The target was an HNH domain-containing protein from unclassified Caudoviricetes, possibly a single domain of it.

Target sequence: MGKKRRHTRVPPKPKSYSRALPGQCRFCAKPIFKNGFIHKRAQWHPMCALTWTIMNSPKDARRFVFIRDHGICAHCNYDCSPQGPDHARQIVQKLMQGFEVRKLGNWQLDHIVPLFAAQGNPDMWKLPNMQTLCEKCHVKKSKQDNETYSEFLCS

Starting nanobody (VHH) binder, numbered sequentially along the chain: QVQLQESGGGLVQAGGSLRLSCAASERIDDYVAVGWFRQAPGREREFLAQIMLIIDYPYYAESVKDRTTISRDNAKNTVYLEMNNLNADDTGIYFCAASDSFGKTTEEGYDYWGQGTQVTVSS

Predicted structure:
Amino acid sequence: MGKKRRHTRVPPKPKSYSRALPGQCRFCAKPIFKNGFIHKRAQWHPMCALTWTIMNSPKDARRFVFIRDHGICAHCNYDCSPQGPDHARQIVQKLMQGFEVRKLGNWQLDHIVPLFAAQGNPDMWKLPNMQTLCEKCHVKKSKQDNETYSEFLCS
Amino acid sequence: QVQLQESGGGLVQAGGSLRLSCAASERIDDYVAVGWFRQAPGREREFLAQIMLIIDYPYYAESVKDRTTISRDNAKNTVYLEMNNLNADDTGIYFCAASDSFGKTTEEGYDYWGQGTQVTVSS
Repeated sequence: MGKKRRHTRVPPKPKSYSRALPGQCRFCAKPIFKNGFIHKRAQWHPMCALTWTIMNSPKDARRFVFIRDHGICAHCNYDCSPQGPDHARQIVQKLMQGFEVRKLGNWQLDHIVPLFAAQGNPDMWKLPNMQTLCEKCHVKKSKQDNETYSEFLCS
Repeated sequence: QVQLQESGGGLVQAGGSLRLSCAASERIDDYVAVGWFRQAPGREREFLAQIMLIIDYPYYAESVKDRTTISRDNAKNTVYLEMNNLNADDTGIYFCAASDSFGKTTEEGYDYWGQGTQVTVSS
């Protein structure tokens, strides 16, 4: 079976992605400064680079959603973390120190506004549009999305 | 790069509270994290708290988490540290710092440092 999804789910590239001059950020096009001078060797503000990484990496998005949410379902408050709140805090500590943690619990990273309804809005790929849902709430929310945003579902 | 300036230090009574500010010379959200550290005389710099700017997520050292709050005001380009129930062991120089990468809980994880503000707790 070939891959037939994800093309409609790719975040839009910023215009400056390929057009930025030395010292301009590839994400926001603004100058990058070091000690009051344009830093011509830099290509990204640190926050812009992180933002772009999260938009393009489901793994990194999941890490940051876990740091924020600790595996707690946004709709029903069920604790989806691997071994409960104390363990979740330990996982967050490791993630904040730069360690990789592969098992973050059984939960779905859900887009509050689903990506099929994003209409090219890059904010829909950012953390404020992401939430932790347990499997039951995710199934329910997905059904509601199909009805609420039915006009964006092509036949 | 950001220039960081701490303020709000000074003399505080034991059992009292402190509220420190870390003002940034340019937009603080060009950086990934802001942290607060302190250094008591003759001791190493100690991590207190950090805030991950992309998610506004605070993280606290275990020793102070029950009485400490870190927050930010993007409109004022400022990060705050509040700490309650102070004692003599809280005396020291308080620093804010910013990081270009994942905020770490160690001094080495921070790239830019303020000058520090003195906090002295009297009995």

All structures and effects on binding described here came from computation rather than measurement.

## Variant 1

Changing the binder by I54D in CDR2 and F102M in CDR3 had a large negative predicted effect. The binder's Ile54 had packed against target Met47, Leu50, Phe64 and Leu127, and its Phe102 against target Arg63 and Phe64. The variant could not be placed reliably on the target. Burying a carboxylate among hydrophobic side chains was a plausible cause, although the loss of the aromatic ring could also have contributed. The starting sequence remained the working design.

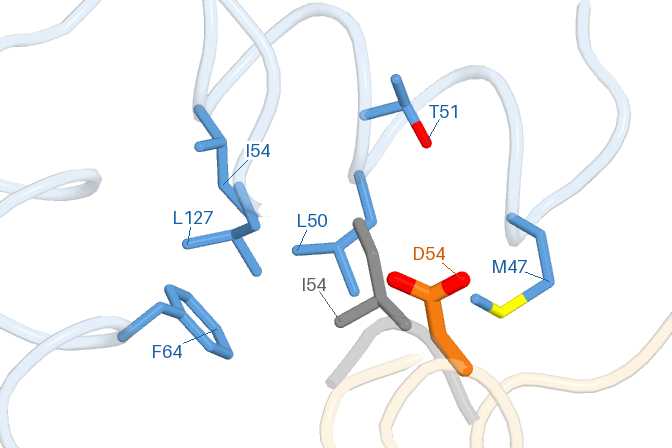
I54D near target Met47, Leu50, Phe64 and Leu127, with the old side chain gray, the new one orange and target residues blue. Throughout, dashed lines are the polar contacts of just the one model drawn; only those that persist from model to model count as bonds in the text.

## Variant 2

For I54V with Y57F, both in CDR2, the predicted effect was strongly negative, and neither was kept. The binder's shorter Val54 still reached target Met47 and Leu50 but lost Phe64 and Leu127, while its Ile55 picked up Phe64. Phe57 retained the tyrosine's packing on target Ile67, His70 and Val92 and added Met96, but lacked the hydrogen bond to His70. Underfilling the hydrophobic patch around binder position 54 may have been costly, though the changes were not separated.

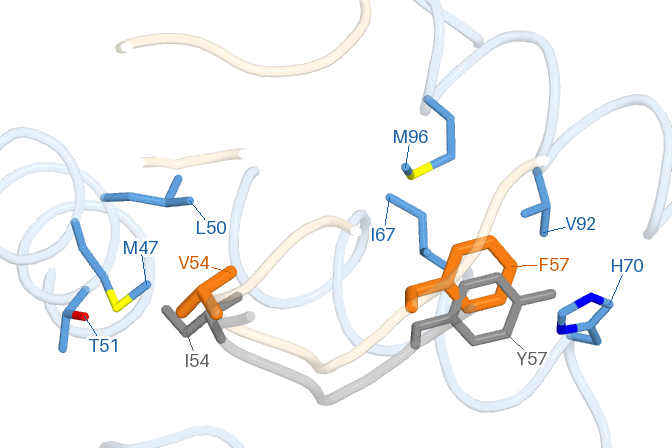
I54V and Y57F with target Met47, Leu50, Ile67, His70, Val92 and Met96.

## Variant 3

Y57F together with the CDR3 change D100L gave a positive predicted effect. The binder's Phe57 again traded the hydrogen bond to target His70 for contact with Met96. Leu100 lay against target Pro46, as the aspartate had, and an uncharged side chain probably suited that nonpolar ring better. In CDR1, Arg27 gained contact with target Phe33, while Asp29 gained packing on His45 and a backbone hydrogen bond with Met47. Both changes entered the working design.

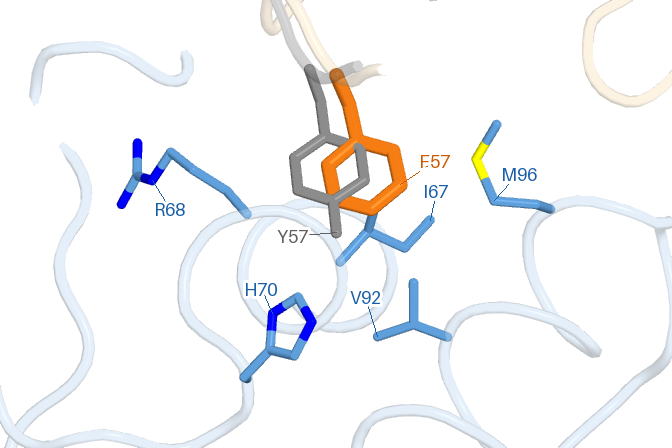
Y57F among target Ile67, Arg68, His70, Val92 and Met96.

## Variant 4

The predicted effect of F57Y with K104P in CDR3 was negative. The binder's restored Tyr57 kept the ring's packing and recovered the hydrogen bond to target His70. Lys104 had made no stable contact, and Pro104 only grazed target Met96. These contacts did not explain the decline, although proline may have constrained the loop unfavorably. The pair was dropped.

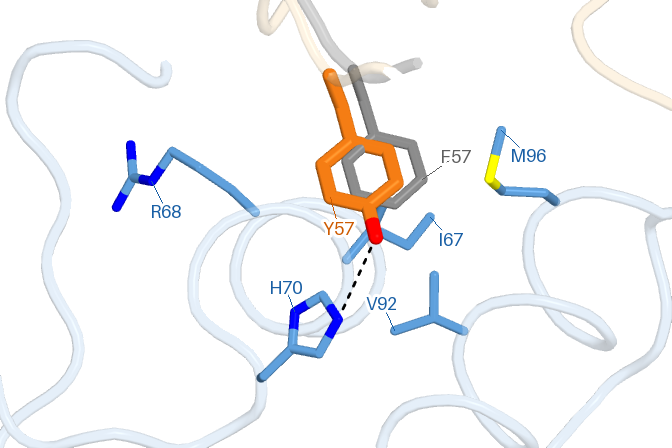
F57Y beside target Ile67, Arg68, His70, Val92 and Met96.

## Variant 5

Two CDR1 changes, D29E and Y31F, produced a large negative predicted effect and were discarded. The binder's Asp29 had packed against target His45 and Cys48 and shared a backbone hydrogen bond with Met47, whereas Glu29 merely brushed Met47. Binder position 31 was marginal with either ring. Elsewhere, Arg27 left target Phe33 and came near the like-charged target Lys30, and Val32 lost target Met47 and Leu50. The longer glutamate may have unseated the loop.

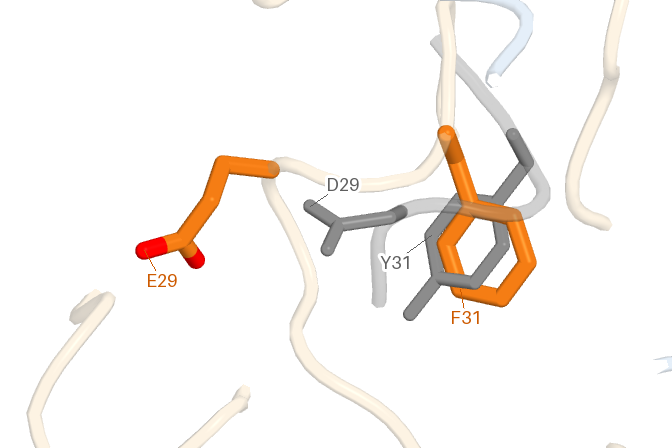
D29E and Y31F, with the old binder laid onto the new pose and no target residue near enough to draw.

## Variant 6

With R27W and V32Y in CDR1, the predicted effect was strongly negative. The binder's Arg27 had rested on target Phe33, and its Val32 against Pro46, Met47 and Leu50. No dependable pose emerged for the variant, so new contacts could not be assigned. Tyrosine may have been too bulky for the space valine occupied, but the tryptophan could also have been responsible. The working design stood.

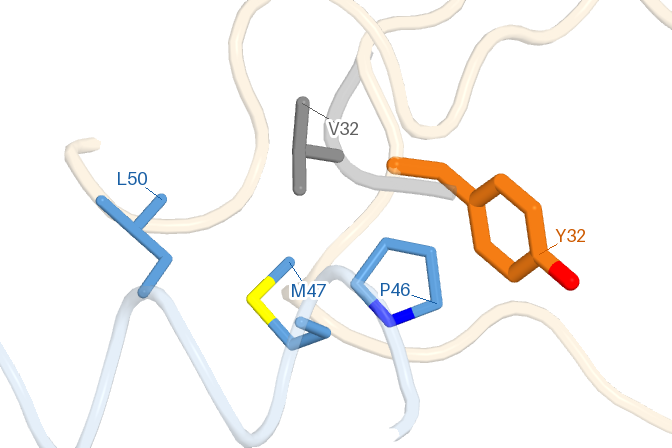
V32Y near target Pro46, Met47 and Leu50, with the variant laid onto the earlier design's pose.

## Variant 7

Combining D29F with K104G had a large negative predicted effect. Like glutamate, the binder's Phe29 lost the packing on target His45 and Cys48 and the backbone bond with Met47. Binder Asp30 took up contact with His45, but Val32 lost Met47. Neither lysine nor glycine at binder position 104 engaged the target consistently. The shared pattern suggested limited room at position 29, and both changes were set aside.

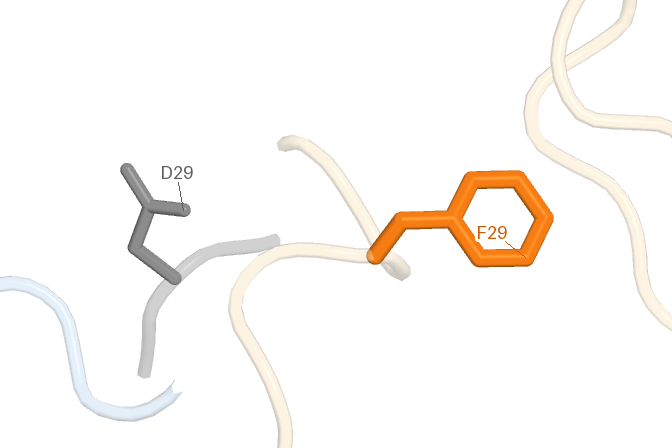
D29F, with the old binder laid onto the new pose and no target residue within drawing range.

## Variant 8

D29E paired with K104P was strongly negative in its predicted effect and was not retained. The binder's Glu29 again kept only a glancing contact with target Met47, while Arg27 lost Phe33 and Val32 lost Met47. Pro104 barely reached target Gln97. Although glutamate preserved the charge, its extra methylene appeared enough to disturb CDR1.

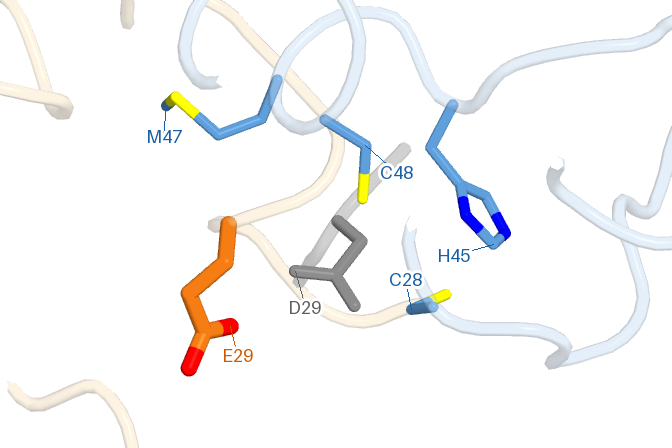
D29E near target Cys28, His45, Met47 and Cys48.

## Variant 9

When D29E was combined with E107A in CDR3, the predicted effect was again large and negative. Binder position 107 had no lasting target contact before or after, while Glu29 forfeited the aspartate's packing and backbone bond. New contacts, including binder Gln50 with target Met96 and binder Leu53 with target Met47, evidently did not compensate. The working design was unchanged.

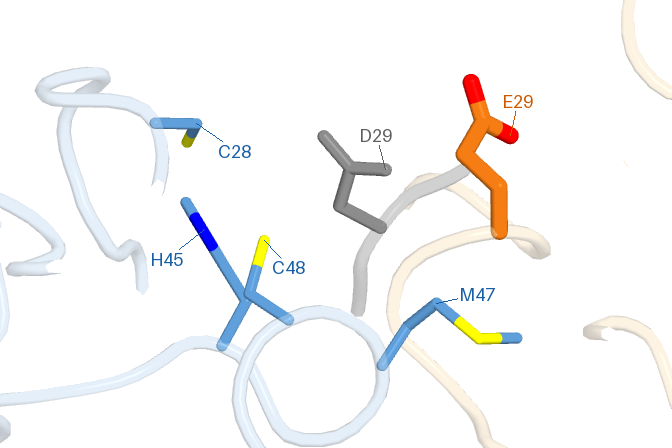
D29E alongside target Cys28, His45, Met47 and Cys48.

## Variant 10

D29E with the CDR2 change L53T also had a strongly negative predicted effect, and neither was adopted. Leucine and threonine at binder position 53 both only skimmed target Met47. Glu29 lost the same contacts as before, and the binder's Phe57 lost target Val92 and Met96. The recurrence with different partners implicated D29E, although it was never tested alone.

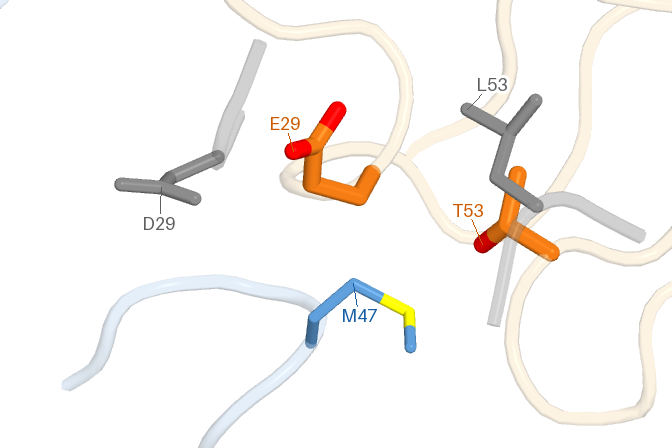
D29E and L53T near target Met47, with the old binder laid onto the new pose.

## Variant 11

A large negative predicted effect followed Y59F in CDR2 with G103R in CDR3. The binder's Tyr59 had packed on target Gln93 and hydrogen-bonded to Gln97; Phe59 kept Gln93 and added Met96 but lost that bond. Gly103 had scarcely touched target Met96, and Arg103 formed a backbone hydrogen bond with target Gly98. Binder Asp29 also lost target Cys48. Removing the hydroxyl or replacing a flexible glycine could each have been costly, and the pair was not carried forward.

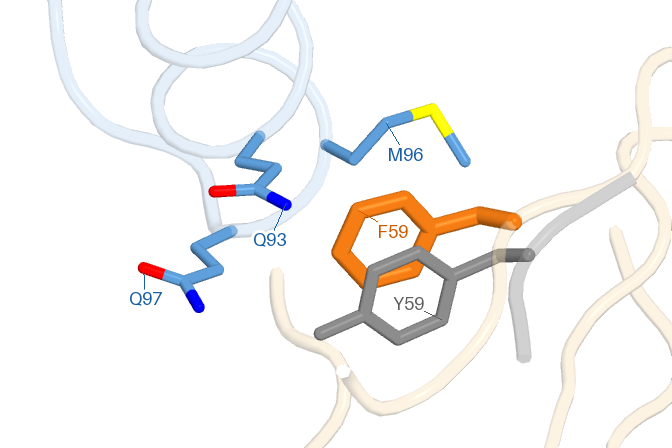
Y59F with target Gln93, Met96 and Gln97.

## Variant 12

The predicted effect of F57Y with L100A was positive, and both joined the working design. The binder's Tyr57 packed on target Ile67, His70, Val92 and Met96 just as phenylalanine had, this time without a hydrogen bond to His70. Ala100 still met target Pro46, suggesting that a methyl group sufficed there. The unchanged contacts left the gain unexplained.

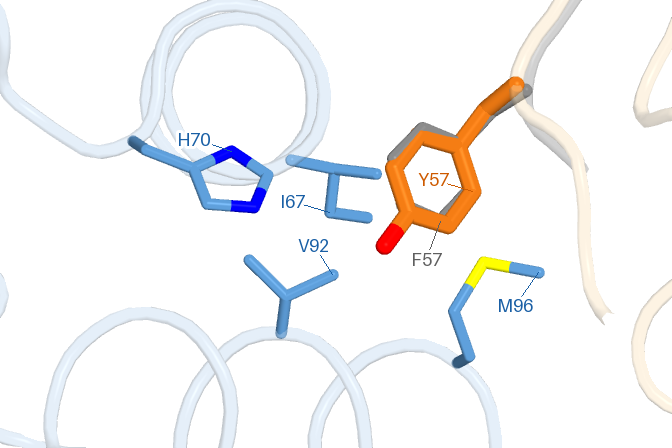
F57Y against target Ile67, His70, Val92 and Met96.

## Variant 13

I28P and V34M, both in CDR1, together had a positive predicted effect. Binder position 28 only brushed target Met47 as either isoleucine or proline, and position 34 made no persistent target contact in either form. Any benefit was presumably indirect: proline might have stiffened the loop, or methionine improved packing within the nanobody. Both were carried into the working design.

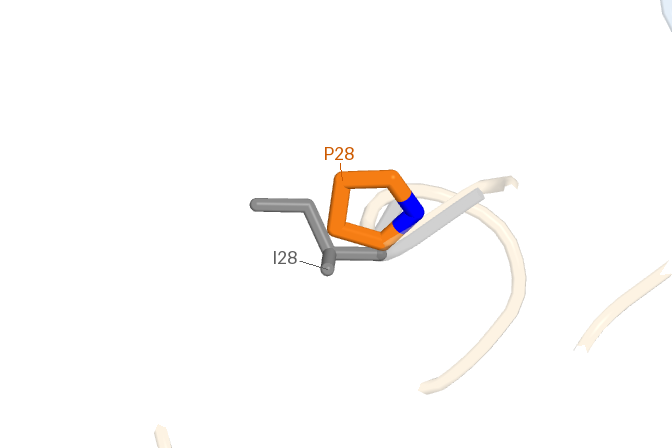
I28P, with no target residue close enough to be drawn.

## Variant 14

For D29S with Y57F, the predicted effect was essentially neutral. The binder's Ser29 lost target Cys48 but preserved the packing on His45 and the backbone bond with Met47, and Phe57 matched the tyrosine's contacts. Set against glutamate and phenylalanine, serine suggested that binder position 29 depended on small size more than on charge. The working design was retained.

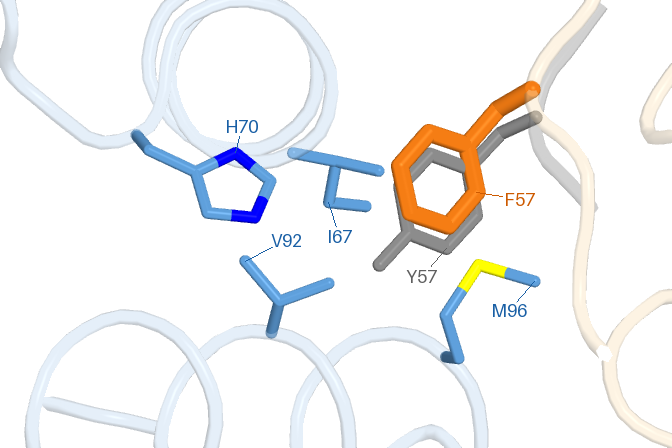
Y57F beside target Ile67, His70, Val92 and Met96.

## Variant 15

Y57F with F102I had no appreciable predicted effect, and the working design stayed as it was. The binder's ring at position 57 again kept its packing partners. Phe102 had contacted target Phe64 and Met96, whereas Ile102 reached only Phe64. A branched hydrophobic side chain therefore seemed an adequate substitute.

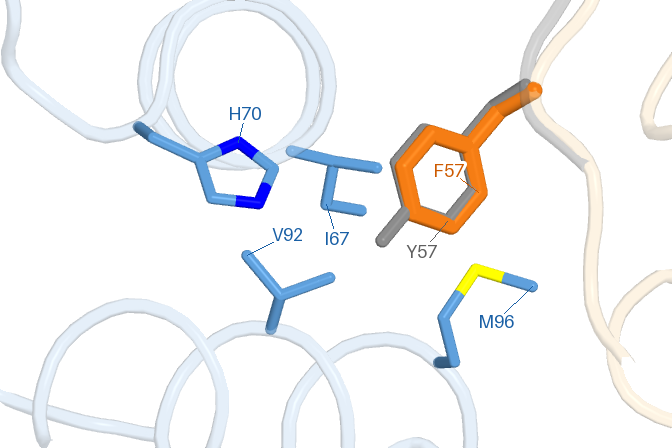
Y57F amid target Ile67, His70, Val92 and Met96.

## The resulting design

The best design overall was variant 13, which differed from the start by I28P, V34M and D100A. Its interface was modelled with confidence, and the combined predicted effect was large and positive.

Final sequence: QVQLQESGGGLVQAGGSLRLSCAASERPDDYVAMGWFRQAPGREREFLAQIMLIIDYPYYAESVKDRTTISRDNAKNTVYLEMNNLNADDTGIYFCAASASFGKTTEEGYDYWGQGTQVTVSS

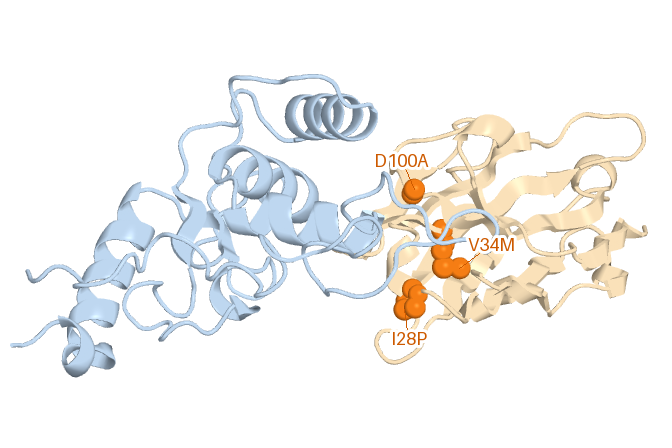
The whole final complex, with the target pale blue, the binder pale orange and side chains differing from the start as orange spheres.

The predictions favored a largely hydrophobic interface centered on CDR2. The binder's Ile54 spanned target Met47, Leu50, Phe64 and Leu127, flanked by binder Met52 on Phe64 and Met96 and binder Ile55 on Ile67 and Leu127. Either tyrosine or phenylalanine served at position 57, against target Ile67, His70, Val92 and Met96, while Tyr59 lay on target Gln93. In CDR3, they favored an uncharged residue at position 100 against target Pro46, with alanine sufficient, and phenylalanine or isoleucine at position 102 against target Phe64.

In CDR1, the predictions favored a small polar residue, aspartate or serine, at position 29, which preserved the backbone bond with target Met47. Binder Arg27 on target Phe33 and binder Val32 on target Pro46, Met47 and Leu50 completed that edge. They most consistently disfavored larger side chains at binder position 29. With less certainty, since every change came in a pair, they also argued against a charged or shorter residue at 54, bulky aromatics at 27 and 32, proline at 104, and Y59F combined with G103R.